Tuning an antibody against a Chloracidobacterium ferredoxin

The target was a Chloracidobacterium protein, or possibly one domain of it, annotated as a ferredoxin subunit of nitrite reductase and ring-hydroxylating dioxygenase. Its binding site spanned strands and loops bearing histidines, tryptophans and exposed aliphatic side chains.

Target sequence: MPRVKVAALTEVRPGQMRLFALASHKVVIYNCNGRIHASEAGCPHMGASLHEGVLIGTEVTCPWHHWSFDVATGECTSNPLAPKRLMTFPATVEQGDVWVDLP

Starting antibody variable domains: VH: EVQLQQSGTVLARPGASVKMSCEASGYIFTNSRVHWLKKRPGQGLEWIGTIDTRPGLISYNQRFKGKAKLTAVTSTSTAYMELSSLTNEDSAVYYCTRDPARYLTKTREAYWGQGTTLTVSS VL: DIQMTQTTSSLSASLGDRVTISCRASQDIEFLLTWYQQKPDGTVKLLIYYASSLASGVPSRFSGSGSGTDYSLTISNLEQEDVANYFCQQHYIFPLTFGGGTKLEIK

Structure prediction before any mutation:
């Protein structure tokens, strides 16, 4: 999987999430108490922009219908028996930069 | 035992506003959803809106935007709904329902209040 | 908006019977269907969530099934305490919408 430098860590403060548009991908970076996670930008339910929702701990809540997901695992936490999962990407922090493994 | 206690019957004039409450007793909800519903005689239940009390995220049925305002105070486990510019069409029984936690998916519980009757008349 | 339809508005059955109550959605709701019981005194209890998962404290004679647009609540070994109004609700999209209910009576 190509590994892409997405941002400096300082661009996503603890408790924040931010959208980054790369050449062929839109990725949301989440800073959960210093741990970095990355996901696709659209809510799996109906495609709403997840970064416009609310992040508490590792749970992002979509603003359209209040569906929520764990950004570390991709599991739907509001409707866990539903077939929808959030696509997550491996993310690491190296020398103050956020790197993401994109398909 | 957990109970949802809604505020008492309201008699109101057209054009007035009313704020009704929905208080949980028996435990404190820190991460729950509160739904507000309208029931008129001979009609089905209508969803007014939903508030997620932890994040404060609120969604309204388009039919009630500008009519209803939802708020909550988590420290007292109380949700509120304010109805403004009252007309006869607002006369109904209003229910609150609360989910105790968004993560309790295998043993989900939902609680219903007893309803608040609102009568709007001149 | 998703319309929820319960075509049977009332149902009469005998103690010990097995009854099935249907609920149809106007579009696929991906199992996000809840069944409620409203007793004659007006109290409402959750029976089934996610189409088939039993809520805490609900007797095992209650079961839910279905997928897509078609869902059912089944009550086995009907008891007097089961006299109630049963209605469904979808949680798939806003606005949340409800079935009209099915009142169950014992002969």
């Amino acid at each position: 999987m190509p590994r892409v430098k997405v941002a400096a860590l300082t661009e996503v403060r603890p408790g924040q999430m931010r959208l980054f548009a790369l050449a062929s991908h839109k990725v949301v970076i989440y800073n959960c108490n210093g741990r970095i996670h990355a996901s696709e930008a659209g809510c799996p339910h109906m495609g709403a922009s997840l970064h416009e929702g609310v992040l508490i701990g590792t749970e992002v809540t979509c603003p359209w219908h209040h569906w929520s997901f764990d950004v570390a695992t991709g599991e739907c936490t509001s409707n866990p028996l539903a077939p929808k999962r959030l696509m997550t990407f491996p993310a690491t922090v190296e020398q103050g930069d956020v790197w993401v493994d994109l398909p | 035992e957990v109970q949802l206690q809604q505020s008492g019957t309201v008699l109101a004039r057209p054009g007035a506003s009313v704020k009704m409450s929905c208080e949980a007793s028996g435990y404190i909800f820190t991460n729950s959803r509160v739904h507000w519903l309208k029931k008129r005689p001979g009609q089905g239940l209508e969803w007014i809106g939903t508030i997620d009390t932890r994040p404060g995220l609120i969604s309204y049925n388009q039919r009630f935007k500008g009519k209803a305002k939802l708020t909550a105070v988590t420290s007292t486990s109380t949700a509120y709904m304010e109805l403004s510019s009252l007309t006869n069409e607002d006369s109904a029984v209003y229910y609150c329902t609360r989910d105790p936690a968004r993560y309790l998916t295998k043993t989900r519980e939902a609680y219903w209040g007893q309803g608040t009757t609102l009568t709007v008349s001149s | 908006d998703i319309q929820m339809t319960q075509t049977t508005s009332s149902l009469s059955a005998s103690l010990g019977d097995r009854v099935t109550i249907s609920c149809r959605a106007s579009q696929d709701i991906e199992f996000l269907l809840t069944w409620y019981q409203q007793k004659p005194d007006g109290t409402v209890k959750l029976l089934i969530y996610y189409a088939s998962s039993l809520a805490s404290g609900v007797p095992s004679r209650f079961s839910g099934s279905g997928s897509g647009t078609d869902y059912s609540l089944t009550i086995s070994n009907l008891e007097q305490e089961d006299v109630a109004n049963y209605f469904c609700q979808q949680h798939y999209i806003f606005p949340l919408t409800f079935g009209g209910g099915t009142k169950l009576e014992i002969k």

Numbering runs sequentially along each chain, and antibody residues are marked heavy or light. All structures and outcomes here were computed and would need experimental confirmation. Each round mutated the incumbent, the best design so far.

Round one combined light Tyr50Lys and light Phe94Ser. The tyrosine had rested against target Asn79, Pro80 and Leu81, the phenylalanine against target His65 and His66. The variant was predicted to be far less able to bind. No reliable pose emerged, perhaps because two broad aromatic surfaces had vanished together.

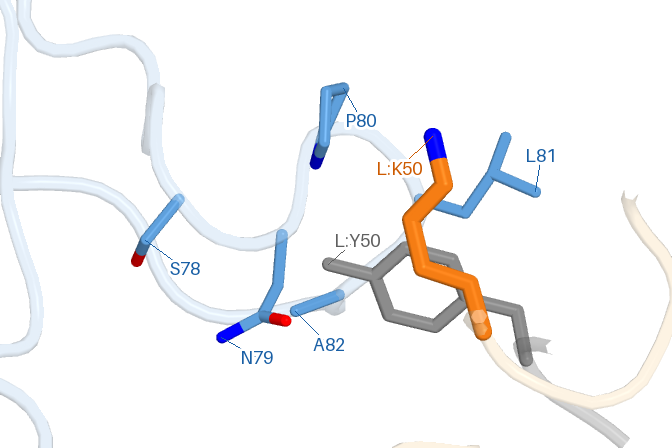
Light Tyr50Lys near target Asn79, Pro80 and Leu81, with the old side chain gray, the new one orange and target residues blue. The close-ups each come from a single predicted structure, whose polar contacts are dashed; the text counts only contacts that most of the models share.

Round two tried heavy Val34Ile, where there was no lasting target contact, and light Ile93Asp, where isoleucine touched target His65. The predicted effect was about neutral, and the incumbent stayed. Heavy Ile34 remained uninvolved, while light Asp93 hydrogen-bonded to His65. The pose shifted, gaining contact with target Leu81 and losing it with Asn79, so gains and losses may have cancelled.

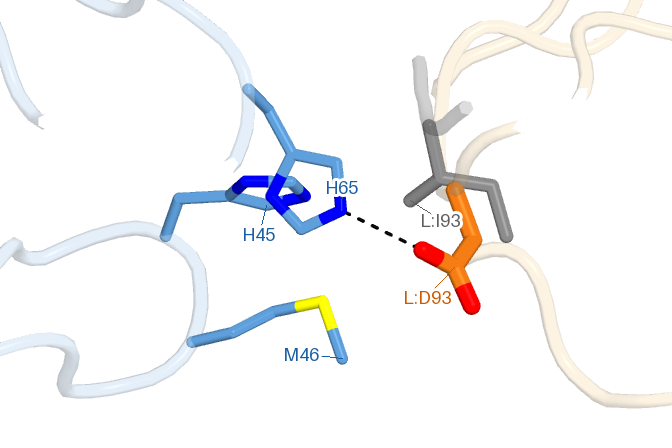
Light Ile93Asp near target His45, Met46 and His65.

Round three paired heavy Arg54Lys with heavy Ile58Val. The arginine lay against target Ile56, and the isoleucine only grazed target His66. The variant was expected to associate far less readily. It had no dependable pose, leaving it unclear why two conservative mutations cost so much.

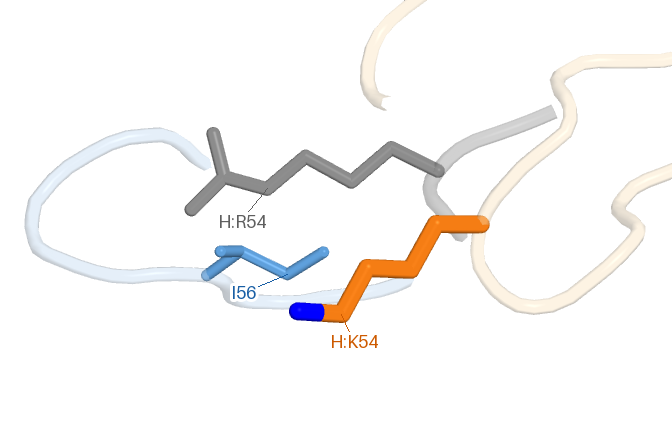
Heavy Arg54Lys near target Ile56, overlaid on the incumbent's pose.

Round four brought heavy Leu57Ser and light Tyr50Ile. The leucine nestled against target Thr61, Pro63 and His66, and the tyrosine covered target Asn79 through Leu81. The computed outcome was a steep decline. The antibody could not be placed with confidence, plausibly because both smaller side chains covered less surface.

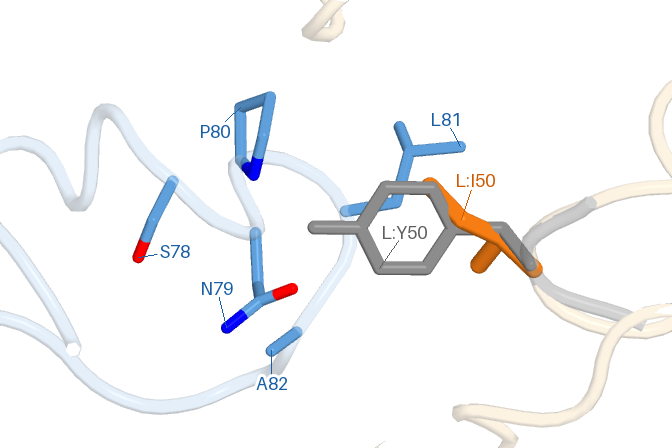
Light Tyr50Ile near target Asn79, Pro80 and Leu81, overlaid on the incumbent's pose.

Round five joined heavy Arg33Tyr to heavy Arg54Lys. Heavy Arg33 touched target His66 and hydrogen-bonded to its backbone, while heavy Arg54 met target Ile56. The pair was modelled as strongly destabilizing for binding, with no convincing pose. Arginine's long reach and flat, hydrogen-bonding tip may have mattered at either position.

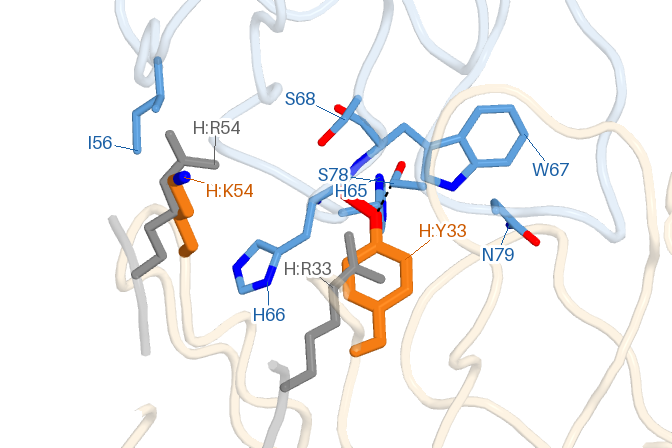
Heavy Arg33Tyr and Arg54Lys near target Ile56, His65 and His66.

Round six tested heavy Ile58Ser, at the fringe of target His66, and light Phe94Leu, where the ring met target His65 and His66. The variant was predicted to bind far less well. Its pose was unresolved, though leucine may have been a poor substitute for a flat ring against histidines.

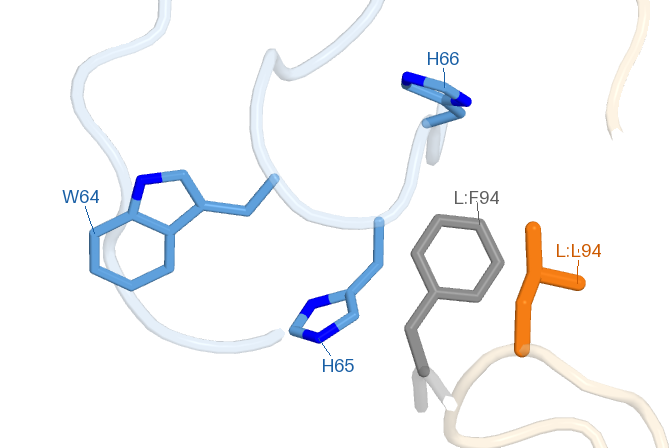
Light Phe94Leu near target Trp64, His65 and His66.

Round seven made heavy Pro55Thr and heavy Arg108Glu. The proline touched target Val54, and the arginine had no persistent target contact. The predicted effect was favorable, and this variant became the incumbent. Heavy Thr55 kept Val54 and added target Thr61, while heavy Glu108 stayed out of contact. Heavy Arg33 and Ser59 gained hydrogen bonds to the backbones of target His65 and Trp64, respectively. Replacing proline may have let the loop settle, but the charge reversal could also have contributed.

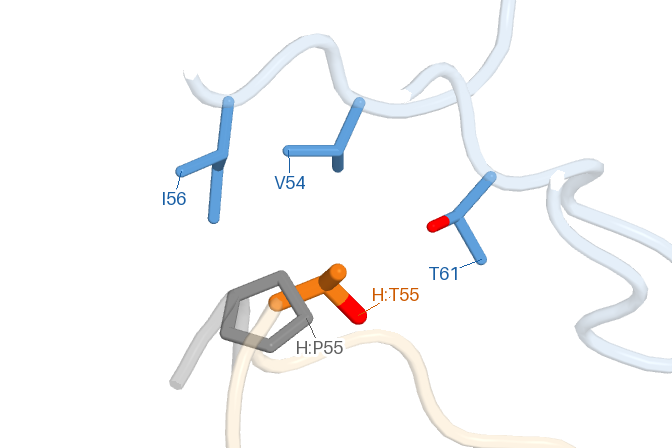
Heavy Pro55Thr near target Val54, Ile56 and Thr61.

Round eight introduced heavy Asp52Asn and heavy Thr55Lys. The aspartate sat against target His66, the threonine against target Val54 and Thr61. The variant was expected to associate much less readily. Yet heavy Asn52 kept His66, and heavy Lys55 added contact with target Ile56, hydrogen bonds to Thr61 and the Glu59 backbone, and a salt bridge to Glu59. Heavy Arg54 lost Ile56 and heavy Thr50 lost His66, while light Ile93 gained target His45. The lysine may have crowded out its neighbor, but the contacts did not clearly explain the decline.

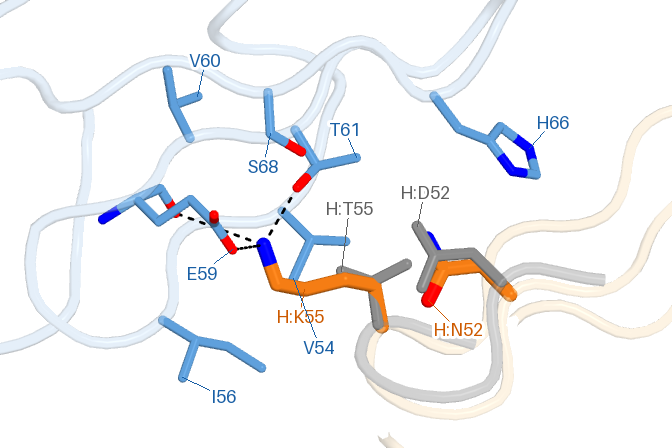
Heavy Thr55Lys and Asp52Asn near target Val54, Ile56, Glu59, Thr61 and His66.

Round nine again mutated heavy Asp52, beside target His66, this time pairing Asp52Asn with light Leu96Tyr, where leucine made no regular target contact. The computed outcome was an improvement, and both mutations entered the incumbent. Heavy Asn52 only brushed target Thr61 and His66, light Tyr96 made no lasting contact, and heavy Thr50 lost His66. None of this explained the gain, though it made lysine the likelier culprit in round eight.

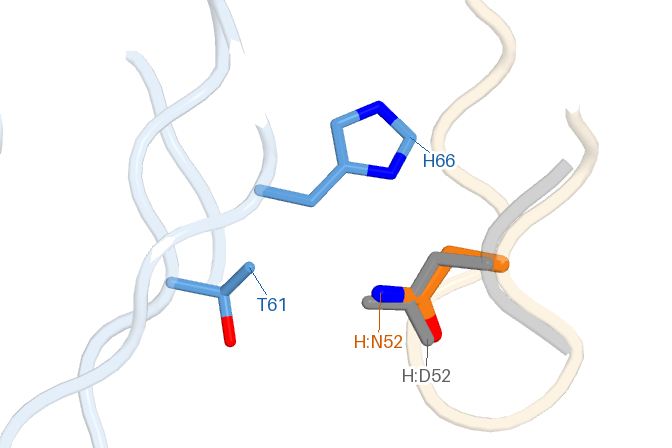
Heavy Asp52Asn near target Thr61 and His66.

Round ten combined heavy Leu57Val and light Phe94Leu. The leucine now spanned target Val54, Thr61, Pro63 and His66. The phenylalanine lay against target Trp64 and His65, with its backbone hydrogen-bonded to the latter. The pair was modelled as severely destabilizing for binding, and no credible pose appeared. Both replacements were hydrophobic, suggesting that reach or shape mattered too.

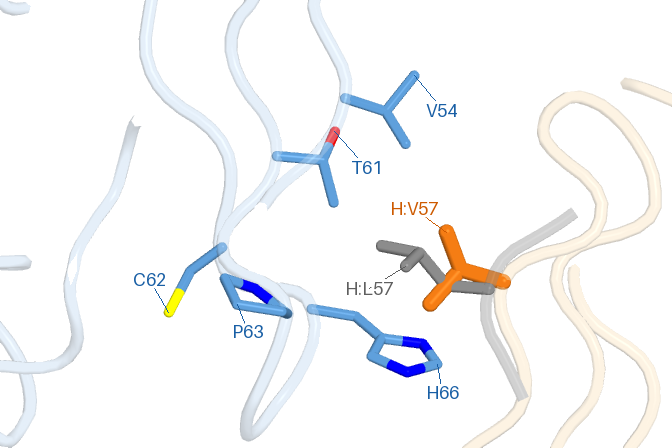
Heavy Leu57Val near target Val54, Thr61, Pro63 and His66, overlaid on the incumbent's pose.

Round eleven tried heavy Arg33His and heavy Arg102His. The first arginine touched target His66 and hydrogen-bonded to the His65 backbone, and the second formed a salt bridge with target Glu59. The variant was predicted to be much less able to bind. Heavy His33 kept only the His66 contact, and heavy His102 had no stable partner. Shorter and mostly uncharged, histidine probably could not sustain either polar link.

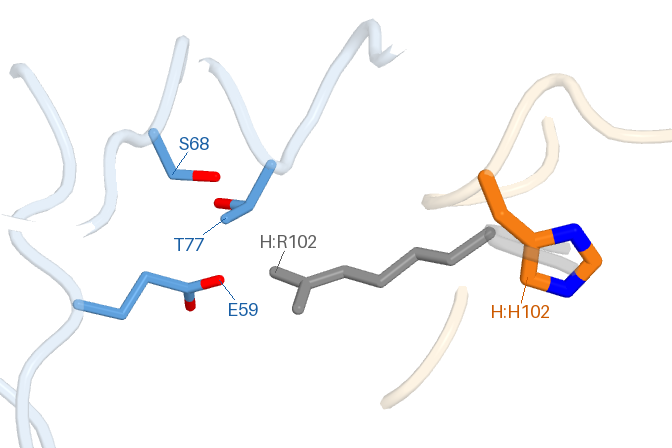
Heavy Arg102His near target Glu59, Ser68 and Thr77.

Round twelve paired light Tyr92Phe with light Phe94Ser. The tyrosine met target His45 through packing and its own backbone hydrogen bond, and the phenylalanine covered target Trp64 and His65. The predicted effect was highly detrimental, with no trustworthy pose. Losing the ring at light 94 seemed the larger disruption, although the missing hydroxyl could have mattered.

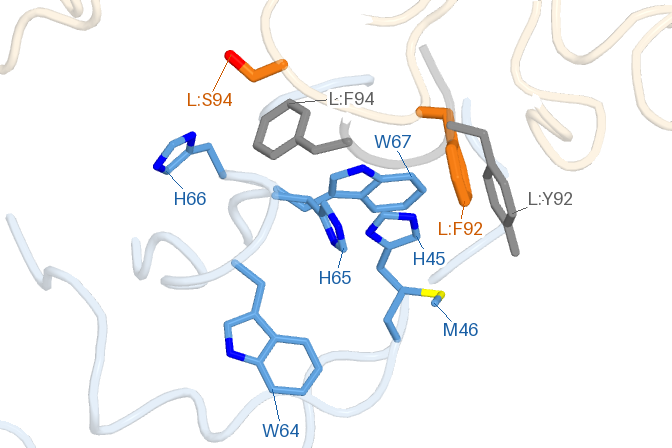
Light Tyr92Phe and Phe94Ser near target His45, Trp64 and His65.

Round thirteen tested heavy Asn52Leu and light Tyr50Asn. The asparagine skimmed target Thr61 and His66, while the tyrosine now rested on target Leu81 and Ala82 and hydrogen-bonded to the Leu81 backbone. The variant was expected to associate far less readily. Its placement was uncertain, but a short amide seemed unlikely to cover that nonpolar patch.

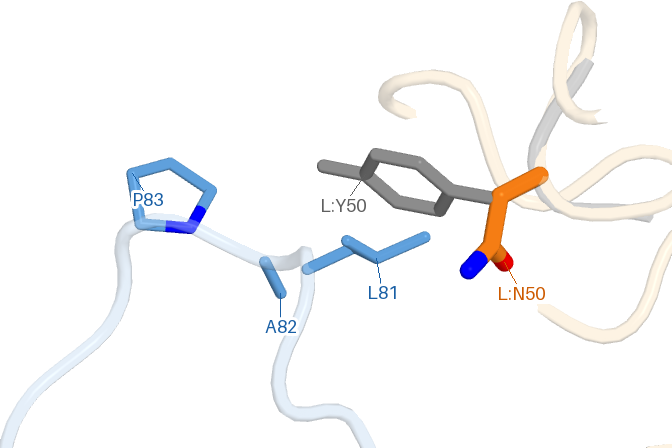
Light Tyr50Asn near target Leu81, Ala82 and Pro83, overlaid on the incumbent's pose.

Round fourteen changed two tyrosines, with light Tyr50Phe at target Leu81 and Ala82, and light Tyr92Arg at target His45. The computed outcome was a sharp decline, without a settled pose. Phenylalanine lacked the hydroxyl that presumably bonded to the Leu81 backbone, and arginine removed a ring from beside His45. Either could have been responsible.

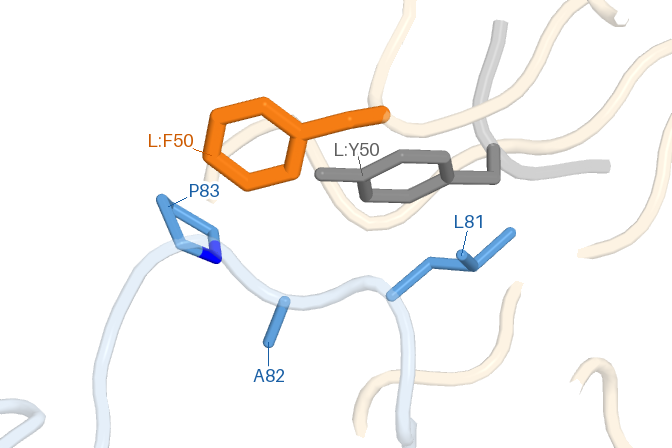
Light Tyr50Phe near target Leu81, Ala82 and Pro83.

Round fifteen made heavy Arg102Met, at the salt bridge to target Glu59, and light Tyr49Leu, at a framework contact with target Leu81. The pair was modelled as destabilizing for binding. Heavy Met102 instead touched target Ser78 and made a backbone-to-backbone hydrogen bond with it, while light Leu49 lost steady contact. The new link apparently did not repay the two losses.

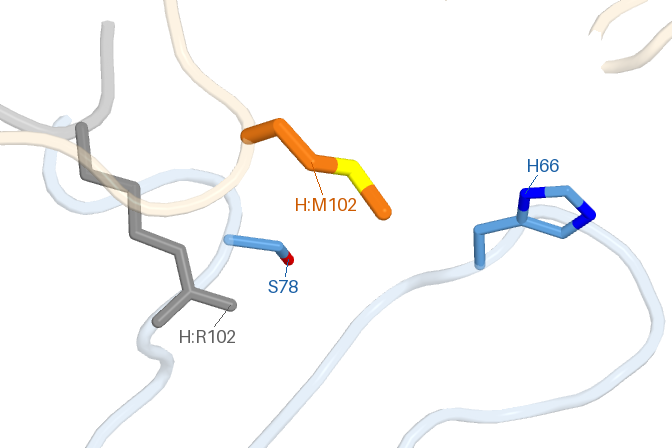
Heavy Arg102Met near target His66 and Ser78, with the incumbent overlaid on the variant's pose.

Round sixteen combined heavy Arg33Lys, where arginine engaged target His66 and the His65 backbone, with light Leu32Gln, where leucine leaned on target Trp67. The variant was predicted to bind far less well and had no reliable pose. Positive charge alone may not have replaced arginine, or glutamine may have been too polar for the tryptophan.

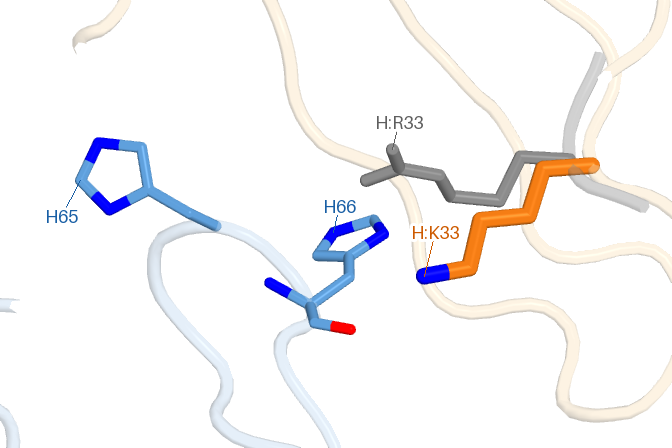
Heavy Arg33Lys near target His65 and His66, overlaid on the incumbent's pose.

The best design overall came from round nine and carried heavy Asp52Asn, Pro55Thr and Arg108Glu with light Leu96Tyr. It was predicted to bind far better than the start, with moderate confidence in the modelled interface.

Final sequence: VH: EVQLQQSGTVLARPGASVKMSCEASGYIFTNSRVHWLKKRPGQGLEWIGTINTRTGLISYNQRFKGKAKLTAVTSTSTAYMELSSLTNEDSAVYYCTRDPARYLTKTEEAYWGQGTTLTVSS VL: DIQMTQTTSSLSASLGDRVTISCRASQDIEFLLTWYQQKPDGTVKLLIYYASSLASGVPSRFSGSGSGTDYSLTISNLEQEDVANYFCQQHYIFPYTFGGGTKLEIK

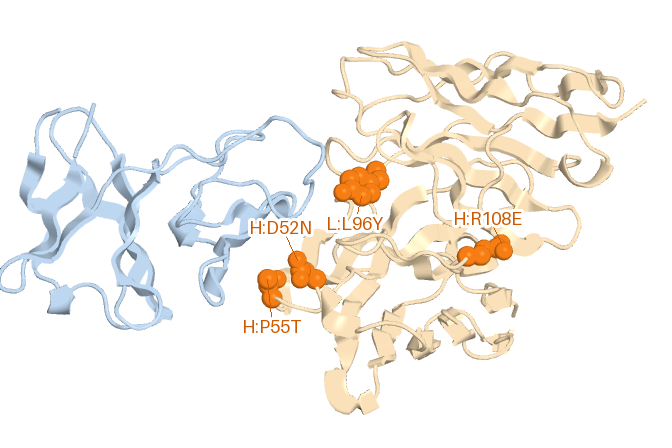
The final complex, with the target pale blue, the antibody pale orange and side chains that differ from the start as orange spheres.

Because mutations came in pairs, each position's role remains an inference. Around target His45 and Trp64 through Trp67, the predictions favored aromatic rings at light 92 and 94, leucines at light 32 and heavy 57, arginine at heavy 33 and a hydrogen-bonding serine at heavy 59. Light 93 appeared to accept isoleucine or aspartate. On one flank, they favored tyrosines at light 49 and 50 against target Leu81, and retained light Glu30 opposite target Lys84. On the other, they favored arginines at heavy 54 and 102 for target Glu59, with a compact threonine at heavy 55. They argued against lysine at heavy 55, shrinking the hydrophobic contacts, and treating lysine or histidine as stand-ins for arginine.